# A nanobody against a winged helix-turn-helix regulator

The target was a winged helix-turn-helix transcriptional regulator from Bacillales, and the binder was a 114-residue nanobody.

Target sequence: MDKELVIELERIVREISVIVKRKGRDILNDFPITPPQFTALVWLQEEGDMTIGELSQKMYLACSTMTDLVDRMEKNDVVERVRDTRDRRVVRIHLLDKGVALIQDVMKARQAYLSEVMSHFSEDEIKEILKHLSLLHQEMNK

Starting nanobody: QVQLVESGGGLVQVGGSLRLSCVVSGSIASLNQIGWYRQAPGKRREMVADIFISGITIYAGSVKGRFTISRDNAKKTSYLQMNNVKPEDTGVYYCRLQLMLAYWGQGTQVTVSS

Predicted starting complex, target first:
Amino acid sequence: MDKELVIELERIVREISVIVKRKGRDILNDFPITPPQFTALVWLQEEGDMTIGELSQKMYLACSTMTDLVDRMEKNDVVERVRDTRDRRVVRIHLLDKGVALIQDVMKARQAYLSEVMSHFSEDEIKEILKHLSLLHQEMNK
Amino acid sequence: QVQLVESGGGLVQVGGSLRLSCVVSGSIASLNQIGWYRQAPGKRREMVADIFISGITIYAGSVKGRFTISRDNAKKTSYLQMNNVKPEDTGVYYCRLQLMLAYWGQGTQVTVSS
Repeated sequence: MDKELVIELERIVREISVIVKRKGRDILNDFPITPPQFTALVWLQEEGDMTIGELSQKMYLACSTMTDLVDRMEKNDVVERVRDTRDRRVVRIHLLDKGVALIQDVMKARQAYLSEVMSHFSEDEIKEILKHLSLLHQEMNK
Repeated sequence: QVQLVESGGGLVQVGGSLRLSCVVSGSIASLNQIGWYRQAPGKRREMVADIFISGITIYAGSVKGRFTISRDNAKKTSYLQMNNVKPEDTGVYYCRLQLMLAYWGQGTQVTVSS
């Protein structure tokens, strides 16, 4: 492995991560949702219904903080608490249609930004970027 | 919770065809990014094919033109159509679903005989 390539790749990945995070926060200013709330909604959409314990673990937040976030999201009708059918002492957080729609609107805004950034790339260049980023992402998730 | 079950593996003659299926069960919204990997004895697991939520596909160079990945979101199933198989295609084929977390199936053996 060429050390100069690794140095540059680390720098580029780190700088892209900062930019994407900043743009994501800027986009959310136009929506009635905070960054942690949006992250929780995405977890629920992708992984299904989860307990507060499971969400807090995935998001590296204290359970009390996660409870406060869920309370606010429930008041905004984007999620609801539902009892597990097999064990009624277990309460899971379920994503509601309003929450799904909110995720879609935020994702459209994020995708519009990325599309503008890549507006001068050819379709072949975009496909190559997608291929190589996907391979890196898969290796990082081993 | 989320489980992936591969099927369709087995013995196939060189130049033949085989279709693998991966059924995803559990509480998930979609098959965001689902793909197929394979591992031959003594070798590292390698990507074979991947399909994104958009329908864009990518393939390893060694299988491009011979294998086709597809999916049926209603059935929560991914397919790998393997045509014109070669001895080097022998291995255990794993289905992989990428959500926030990565999920793997247990694998299905494909053996190409001459």

The site comprised two mostly helical patches of the target. One held Trp43, the acidic pair Glu46 and Glu47, and Lys58; the other ran from Lys127 to Asn141. Residues are numbered sequentially along each chain, without an antibody numbering scheme.

All structures and binding changes described here were computed, and none was measured in the laboratory. Each candidate was made from, and compared with, the incumbent, the best design up to that point.

## 1. Gln98→Leu

Gln98, in the nanobody's CDR3 loop, lay against target His137 and hydrogen-bonded to target Asn141. With leucine, the candidate came out ahead in the prediction and became the incumbent. Leu98 gave up that bond but nestled among target Ser134, His137 and Gln138, while binder Gln33 and Arg96 gained hydrogen bonds to Ser134 and Gln138, respectively. A branched nonpolar side chain probably fitted this helical face more closely.

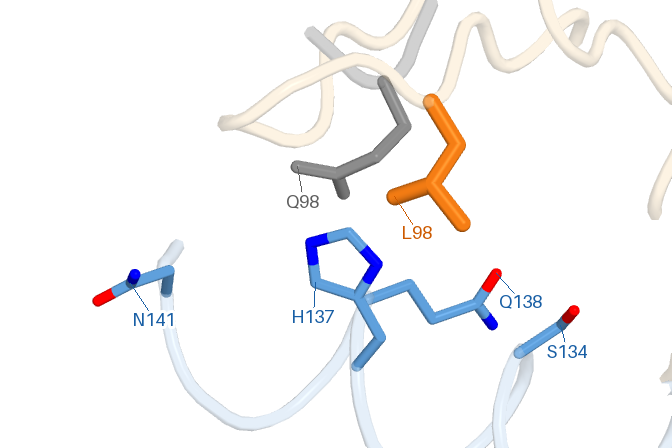
Gln98→Leu, with the old side chain gray, the new one orange, and target Ser134, His137, Gln138 and Asn141 blue. Dashes in these pictures mark polar contacts in a single prediction; a bond that most other predictions lack is treated as absent in the text.

## 2. Leu98→Phe

Phenylalanine replaced the leucine resting on target Ser134, His137 and Gln138. Computed binding fell sharply, and the model could not place the nanobody reliably. The rigid ring may have been too bulky for the space.

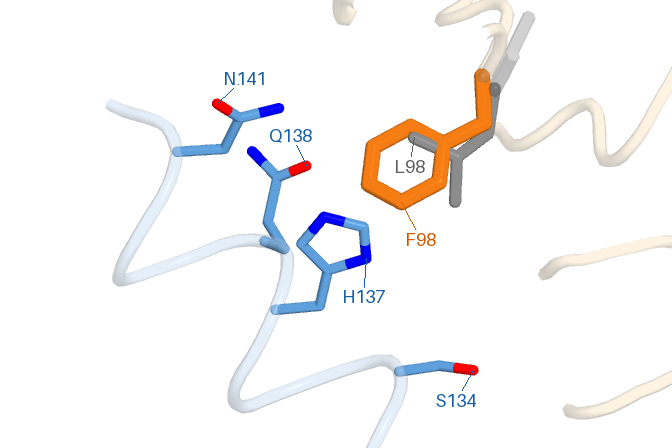
Leu98→Phe beside target Ser134, His137, Gln138 and Asn141.

## 3. Ser27→Gln + Ile53→Gly + Leu99→Gln + Leu101→Glu

Ser27 grazed target residues 47 to 49, and Ile53 had no consistent contact. Both leucines touched target Glu47, with Leu101 also reaching Trp43 and Asn141. By the model, this candidate was more likely to bind, and all four replacements were carried forward.

Glu101 formed a salt bridge with target Lys58, despite lying near the like charge of Glu47. Gln27 hydrogen-bonded to the backbone of target Asp49, and Gln99 preserved a main-chain bond to target His137. Polar groups plausibly suited this charged patch, although this comparison could not apportion the credit.

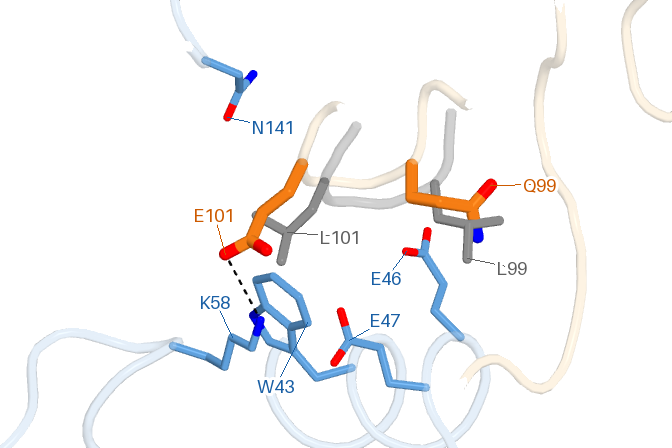
Leu101→Glu + Leu99→Gln with target Trp43, Glu46, Glu47, Lys58 and Asn141.

## 4. Ala29→Ser

Ala29, in CDR1, shared a backbone-to-backbone hydrogen bond with target Glu46. Computed binding went up, and serine was retained. Ser29 itself held no lasting contact, but binder Ile28 settled against target Glu47, and binder Gln27 and Gln99 bonded to the backbones of Glu47 and Glu46, respectively. The benefit was probably indirect, through the seating of the loops.

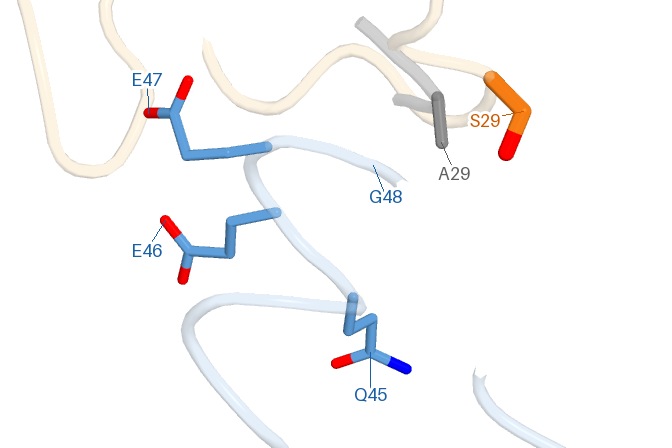
Ala29→Ser near target Gln45, Glu46, Glu47 and Gly48.

## 5. Arg96→Leu

Arg96, in CDR3, lay along target Gln138 and hydrogen-bonded to it. The candidate came out behind in the prediction. Leucine kept the packing but could not supply the bond, and several binder contacts with target Glu47 also disappeared. Gln138 apparently favored a polar partner here.

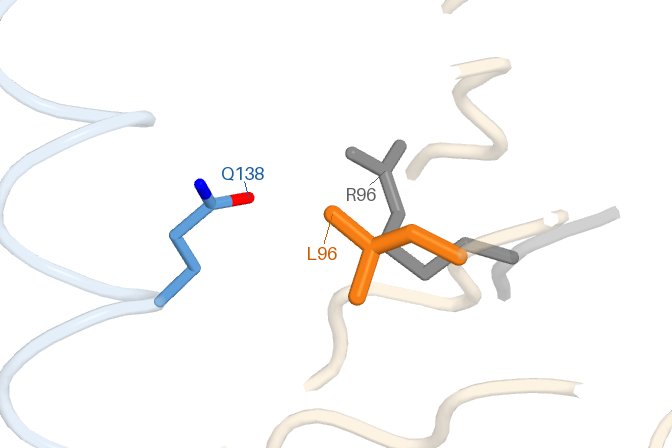
Arg96→Leu beside target Gln138.

## 6. Thr57→Gln + Ile58→Thr + Leu98→Met + Tyr103→Leu

In CDR2, Thr57 brushed target Lys127, and Ile58 covered target Leu130 and Lys131. Leu98 sat farther along that helix, while Tyr103 hydrogen-bonded to target Glu47. The model judged the candidate far less likely to bind and gave no dependable arrangement. Both patches may have been disturbed, but no single replacement could be blamed.

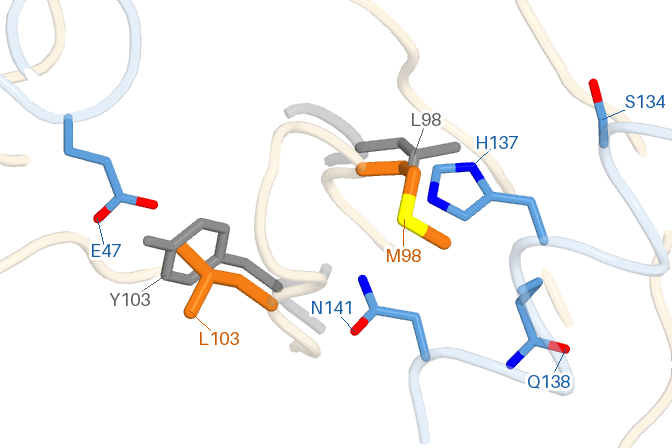
Leu98→Met + Tyr103→Leu with target Glu47, Ser134, His137, Gln138 and Asn141.

## 7. Glu101→Leu

Glu101 touched target Trp43, paired with Lys58 and bonded through its backbone to Glu47. Restoring the original leucine sent computed binding steeply down. Leu101 touched only target Asn141, and binder Met100 traded a backbone bond to Glu47 for one to Asn141. This isolated reversal suggested that the salt bridge helped position CDR3, outweighing any repulsion from Glu47.

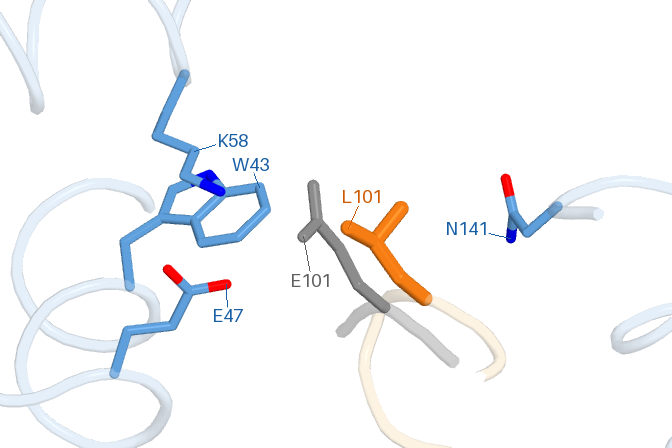
Glu101→Leu with target Trp43, Glu47, Lys58 and Asn141.

## 8. Asn32→Tyr + Ile58→Glu + Gln99→Tyr + Met100→Ala

Asn32 and Gln99 hydrogen-bonded to target Glu46, Ile58 rested on target Leu130 and Lys131, and Met100 spanned target Trp43, Glu46 and Glu47. The candidate finished far behind in the prediction, with its placement uncertain. Likely costs included the loss of methionine's packing surface and a charge introduced beside nonpolar Leu130, though the effects were inseparable.

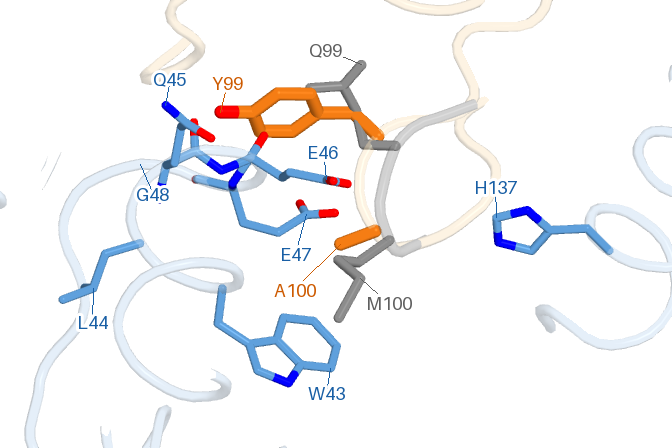
Met100→Ala + Gln99→Tyr, laid onto the earlier design's pose, with target Trp43, Glu46, Glu47 and His137.

## 9. Ala102→Val

Ala102, in CDR3, sat against target Asn141. Valine made binding less likely, by the model. It still touched Asn141, but binder Gln99 lost its bond to target Glu46, and binder Met100 lost its hold on Glu47, even as binder Ser29 gained bonds. Branching close to the backbone may have shifted the loop.

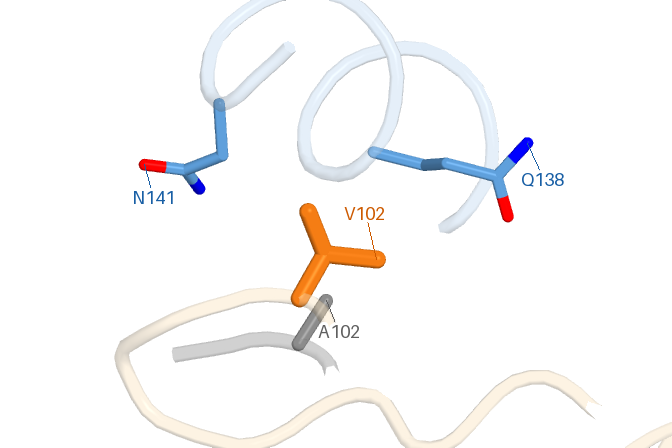
Ala102→Val beside target Gln138 and Asn141.

## 10. Asn32→Ser + Ile58→Leu + Met100→Phe + Tyr103→His

Asn32, Met100 and Tyr103 all engaged the target's acidic pair, while Ile58 met target Leu130 and Lys131. Computed binding dropped heavily, and no well-defined complex emerged. The replacements broadly preserved polar or nonpolar character, so reach and shape may have mattered at one or more positions.

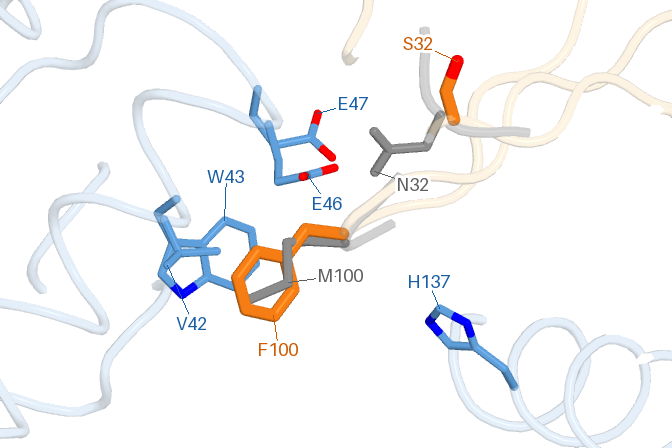
Met100→Phe + Asn32→Ser with target Val42, Trp43, Glu46, Glu47 and His137.

## 11. Ser30→Ile + Ile58→Glu + Gln99→Leu + Ala102→Asp

Ser30 had no regular partner, Ile58 and Ala102 lay on target Leu130 and Asn141, respectively, and Gln99 linked target Glu46 and His137. The prediction put this candidate far behind and left its orientation unresolved. Carboxylates at two packing positions could have been costly to strip of water, but there were no reliable contacts to confirm this.

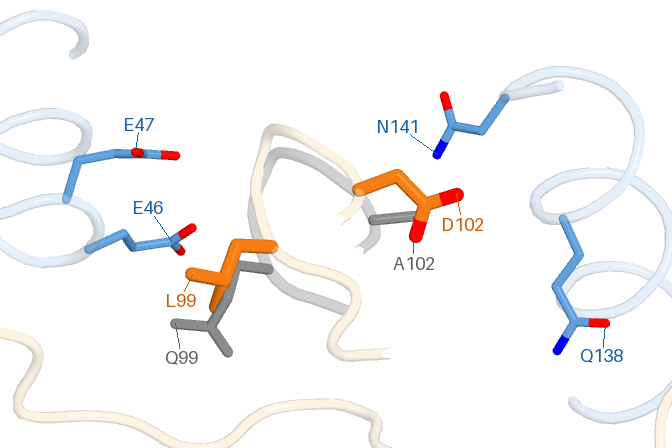
Gln99→Leu + Ala102→Asp with target Glu46, Glu47, Gln138 and Asn141.

## 12. Asn32→Tyr

Asn32, in CDR1, made a hydrogen bond to target Glu46. With tyrosine as the sole replacement, the nanobody was much less likely to bind, by the model. Tyr32 leaned on Glu46 and bonded to target Gln45 instead. The longer side chain seemingly overshot the partner that the short amide had reached.

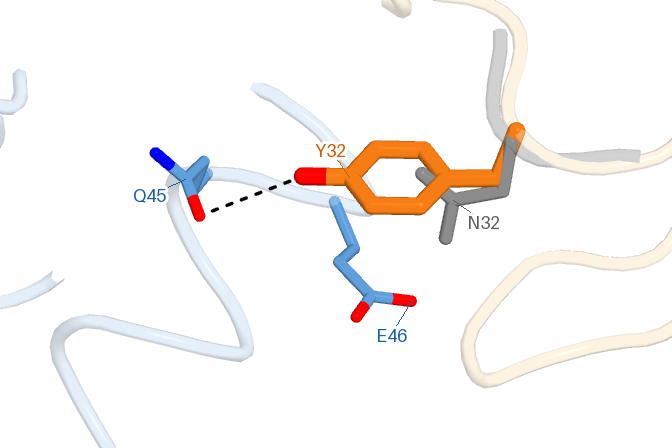
Asn32→Tyr beside target Gln45 and Glu46.

## 13. Ile28→Leu + Met100→Arg + Glu101→Gln + Tyr103→Leu

All four original residues contacted target Glu47, and Glu101 also paired with target Lys58. Computed binding declined greatly. Arg100 formed a salt bridge with target Glu46, but Leu28 and Leu103 held no stable contact, and Gln101 touched only target Asn141. The new charge pair apparently could not compensate for the lost network around Glu47 and Lys58.

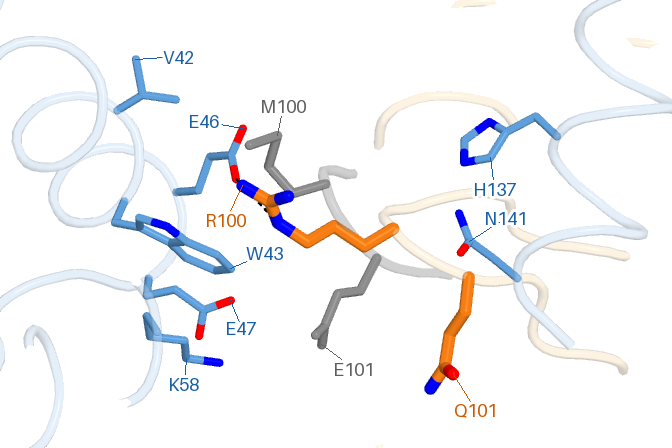
Met100→Arg + Glu101→Gln with target Trp43, Glu46, Glu47, Lys58 and Asn141.

## 14. Tyr103→Phe

Tyr103 pressed against target Glu47 and hydrogen-bonded to it; the replacement removed only its hydroxyl. The candidate came out far behind in the prediction. Phe103 merely skimmed Glu47, and binder Gln27 and Met100 lost their bonds to that residue too. The hydroxyl probably held the glutamate where its other partners could reach it.

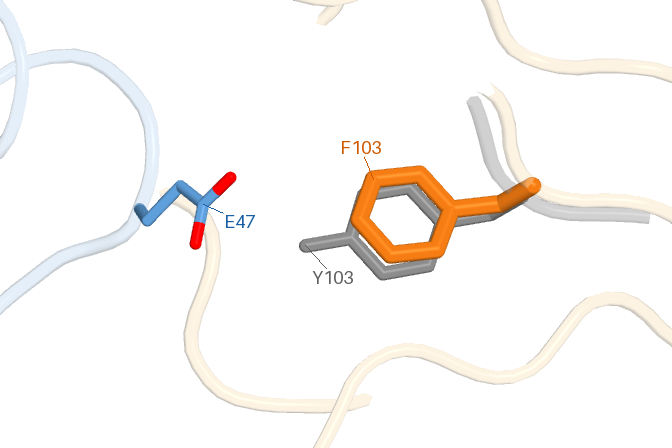
Tyr103→Phe beside target Glu47.

## 15. Phe52→Val

Phe52, in CDR2, made a hydrophobic contact with target Leu130. Valine lowered computed binding by a wide margin, leaving no trustworthy model of the complex. It was probably too short to cover the leucine as the ring had.

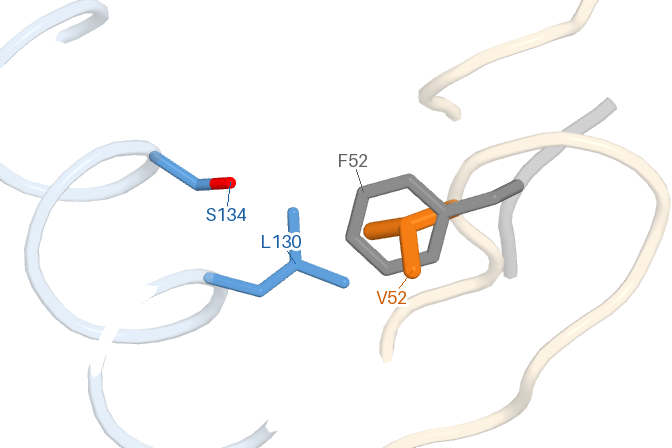
Phe52→Val, laid onto the earlier design's pose, with target Leu130 and Ser134.

## 16. Ile28→Leu + Asn32→Val + Ile58→Val + Tyr103→Phe

Ile28 and Tyr103 touched target Glu47, Asn32 bonded to target Glu46, and Ile58 lay across target Leu130 and Lys131. By the model, binding became far less likely. Leu28 and Phe103 still met Glu47, but Val32 scarcely reached Glu46, and Val58 only grazed target Lys127. The missing hydrogen bonds to the acidic pair probably contributed, in keeping with the single replacements at binder positions 32 and 103.

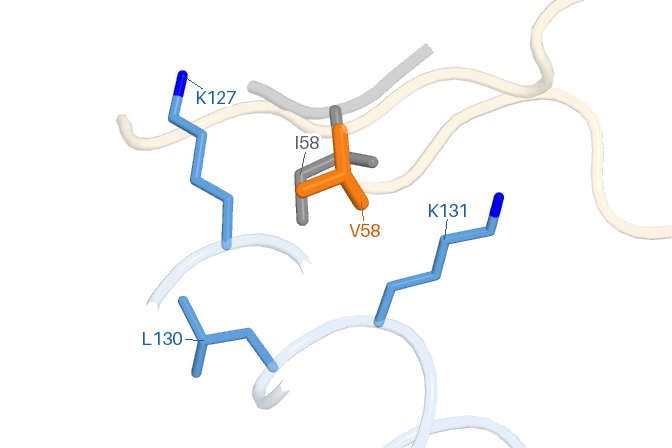
Ile58→Val with target Lys127, Leu130 and Lys131.

## 17. Leu98→Tyr

Tyrosine took the place of the leucine lodged among target Ser134, His137 and Gln138. The candidate trailed far behind in the prediction, without a settled binding geometry. Together with the phenylalanine result, this suggested too little room for an aromatic ring.

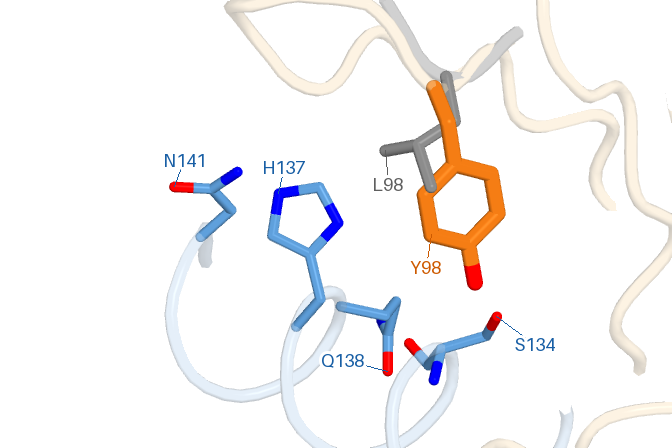
Leu98→Tyr beside target Ser134, His137, Gln138 and Asn141.

## 18. Gln99→Tyr

Gln99 joined the two patches, its side chain bonding to the backbone of target Glu46 and its own backbone to target His137. Computed binding went down sharply. Tyr99 made only glancing contact with Glu46, binder Asn32 lost its bond there, and binder Met100 left target Trp43. The ring probably displaced its neighbors while failing to reproduce the amide's bond.

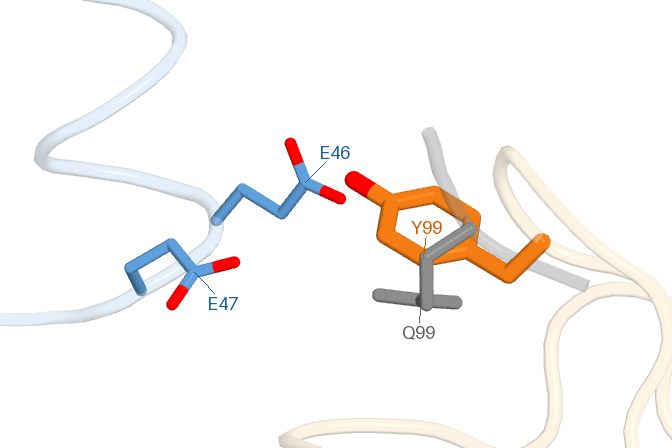
Gln99→Tyr beside target Glu46 and Glu47.

## The resulting design and the target's preferences

The best design was candidate 4, which carried Ser27→Gln + Ala29→Ser + Ile53→Gly + Gln98→Leu + Leu99→Gln + Leu101→Glu. It came out far ahead of the starting nanobody in the prediction, with a confidently modelled interface.

Final nanobody: QVQLVESGGGLVQVGGSLRLSCVVSGQISSLNQIGWYRQAPGKRREMVADIFGSGITIYAGSVKGRFTISRDNAKKTSYLQMNNVKPEDTGVYYCRLLQMEAYWGQGTQVTVSS

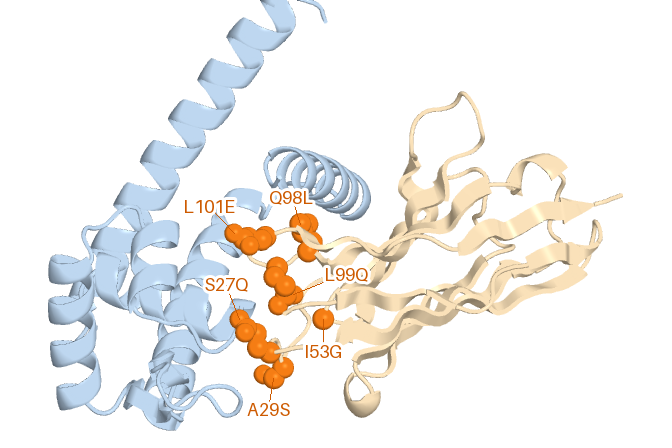
The whole final complex, with the target pale blue, the binder pale orange and side chains that differ from the start as orange spheres.

At the target's acidic patch, the predictions favored well-placed hydrogen bonds: binder Asn32 to Glu46, the amide of binder Gln99 to the Glu46 backbone, and the hydroxyl of binder Tyr103 to Glu47. They also favored an acid at binder position 101, facing target Lys58. The flexible binder Met100 covered Trp43 and both target glutamates, although it was never replaced alone.

Along the other patch, the predictions favored nonpolar side chains of matching size: a phenyl ring at binder position 52 against target Leu130, and leucine at 98 against target Ser134, His137 and Gln138. Binder Ile58 added packing, though its role was not isolated. Binder Arg96 and the framework residue Tyr37 supplied hydrogen bonds to Gln138.

The changes to avoid in the binder, by the model, were aromatic rings at 32, 98 or 99, leucine at 96 or 101, valine at 52 or 102, and removal of the hydroxyl at 103.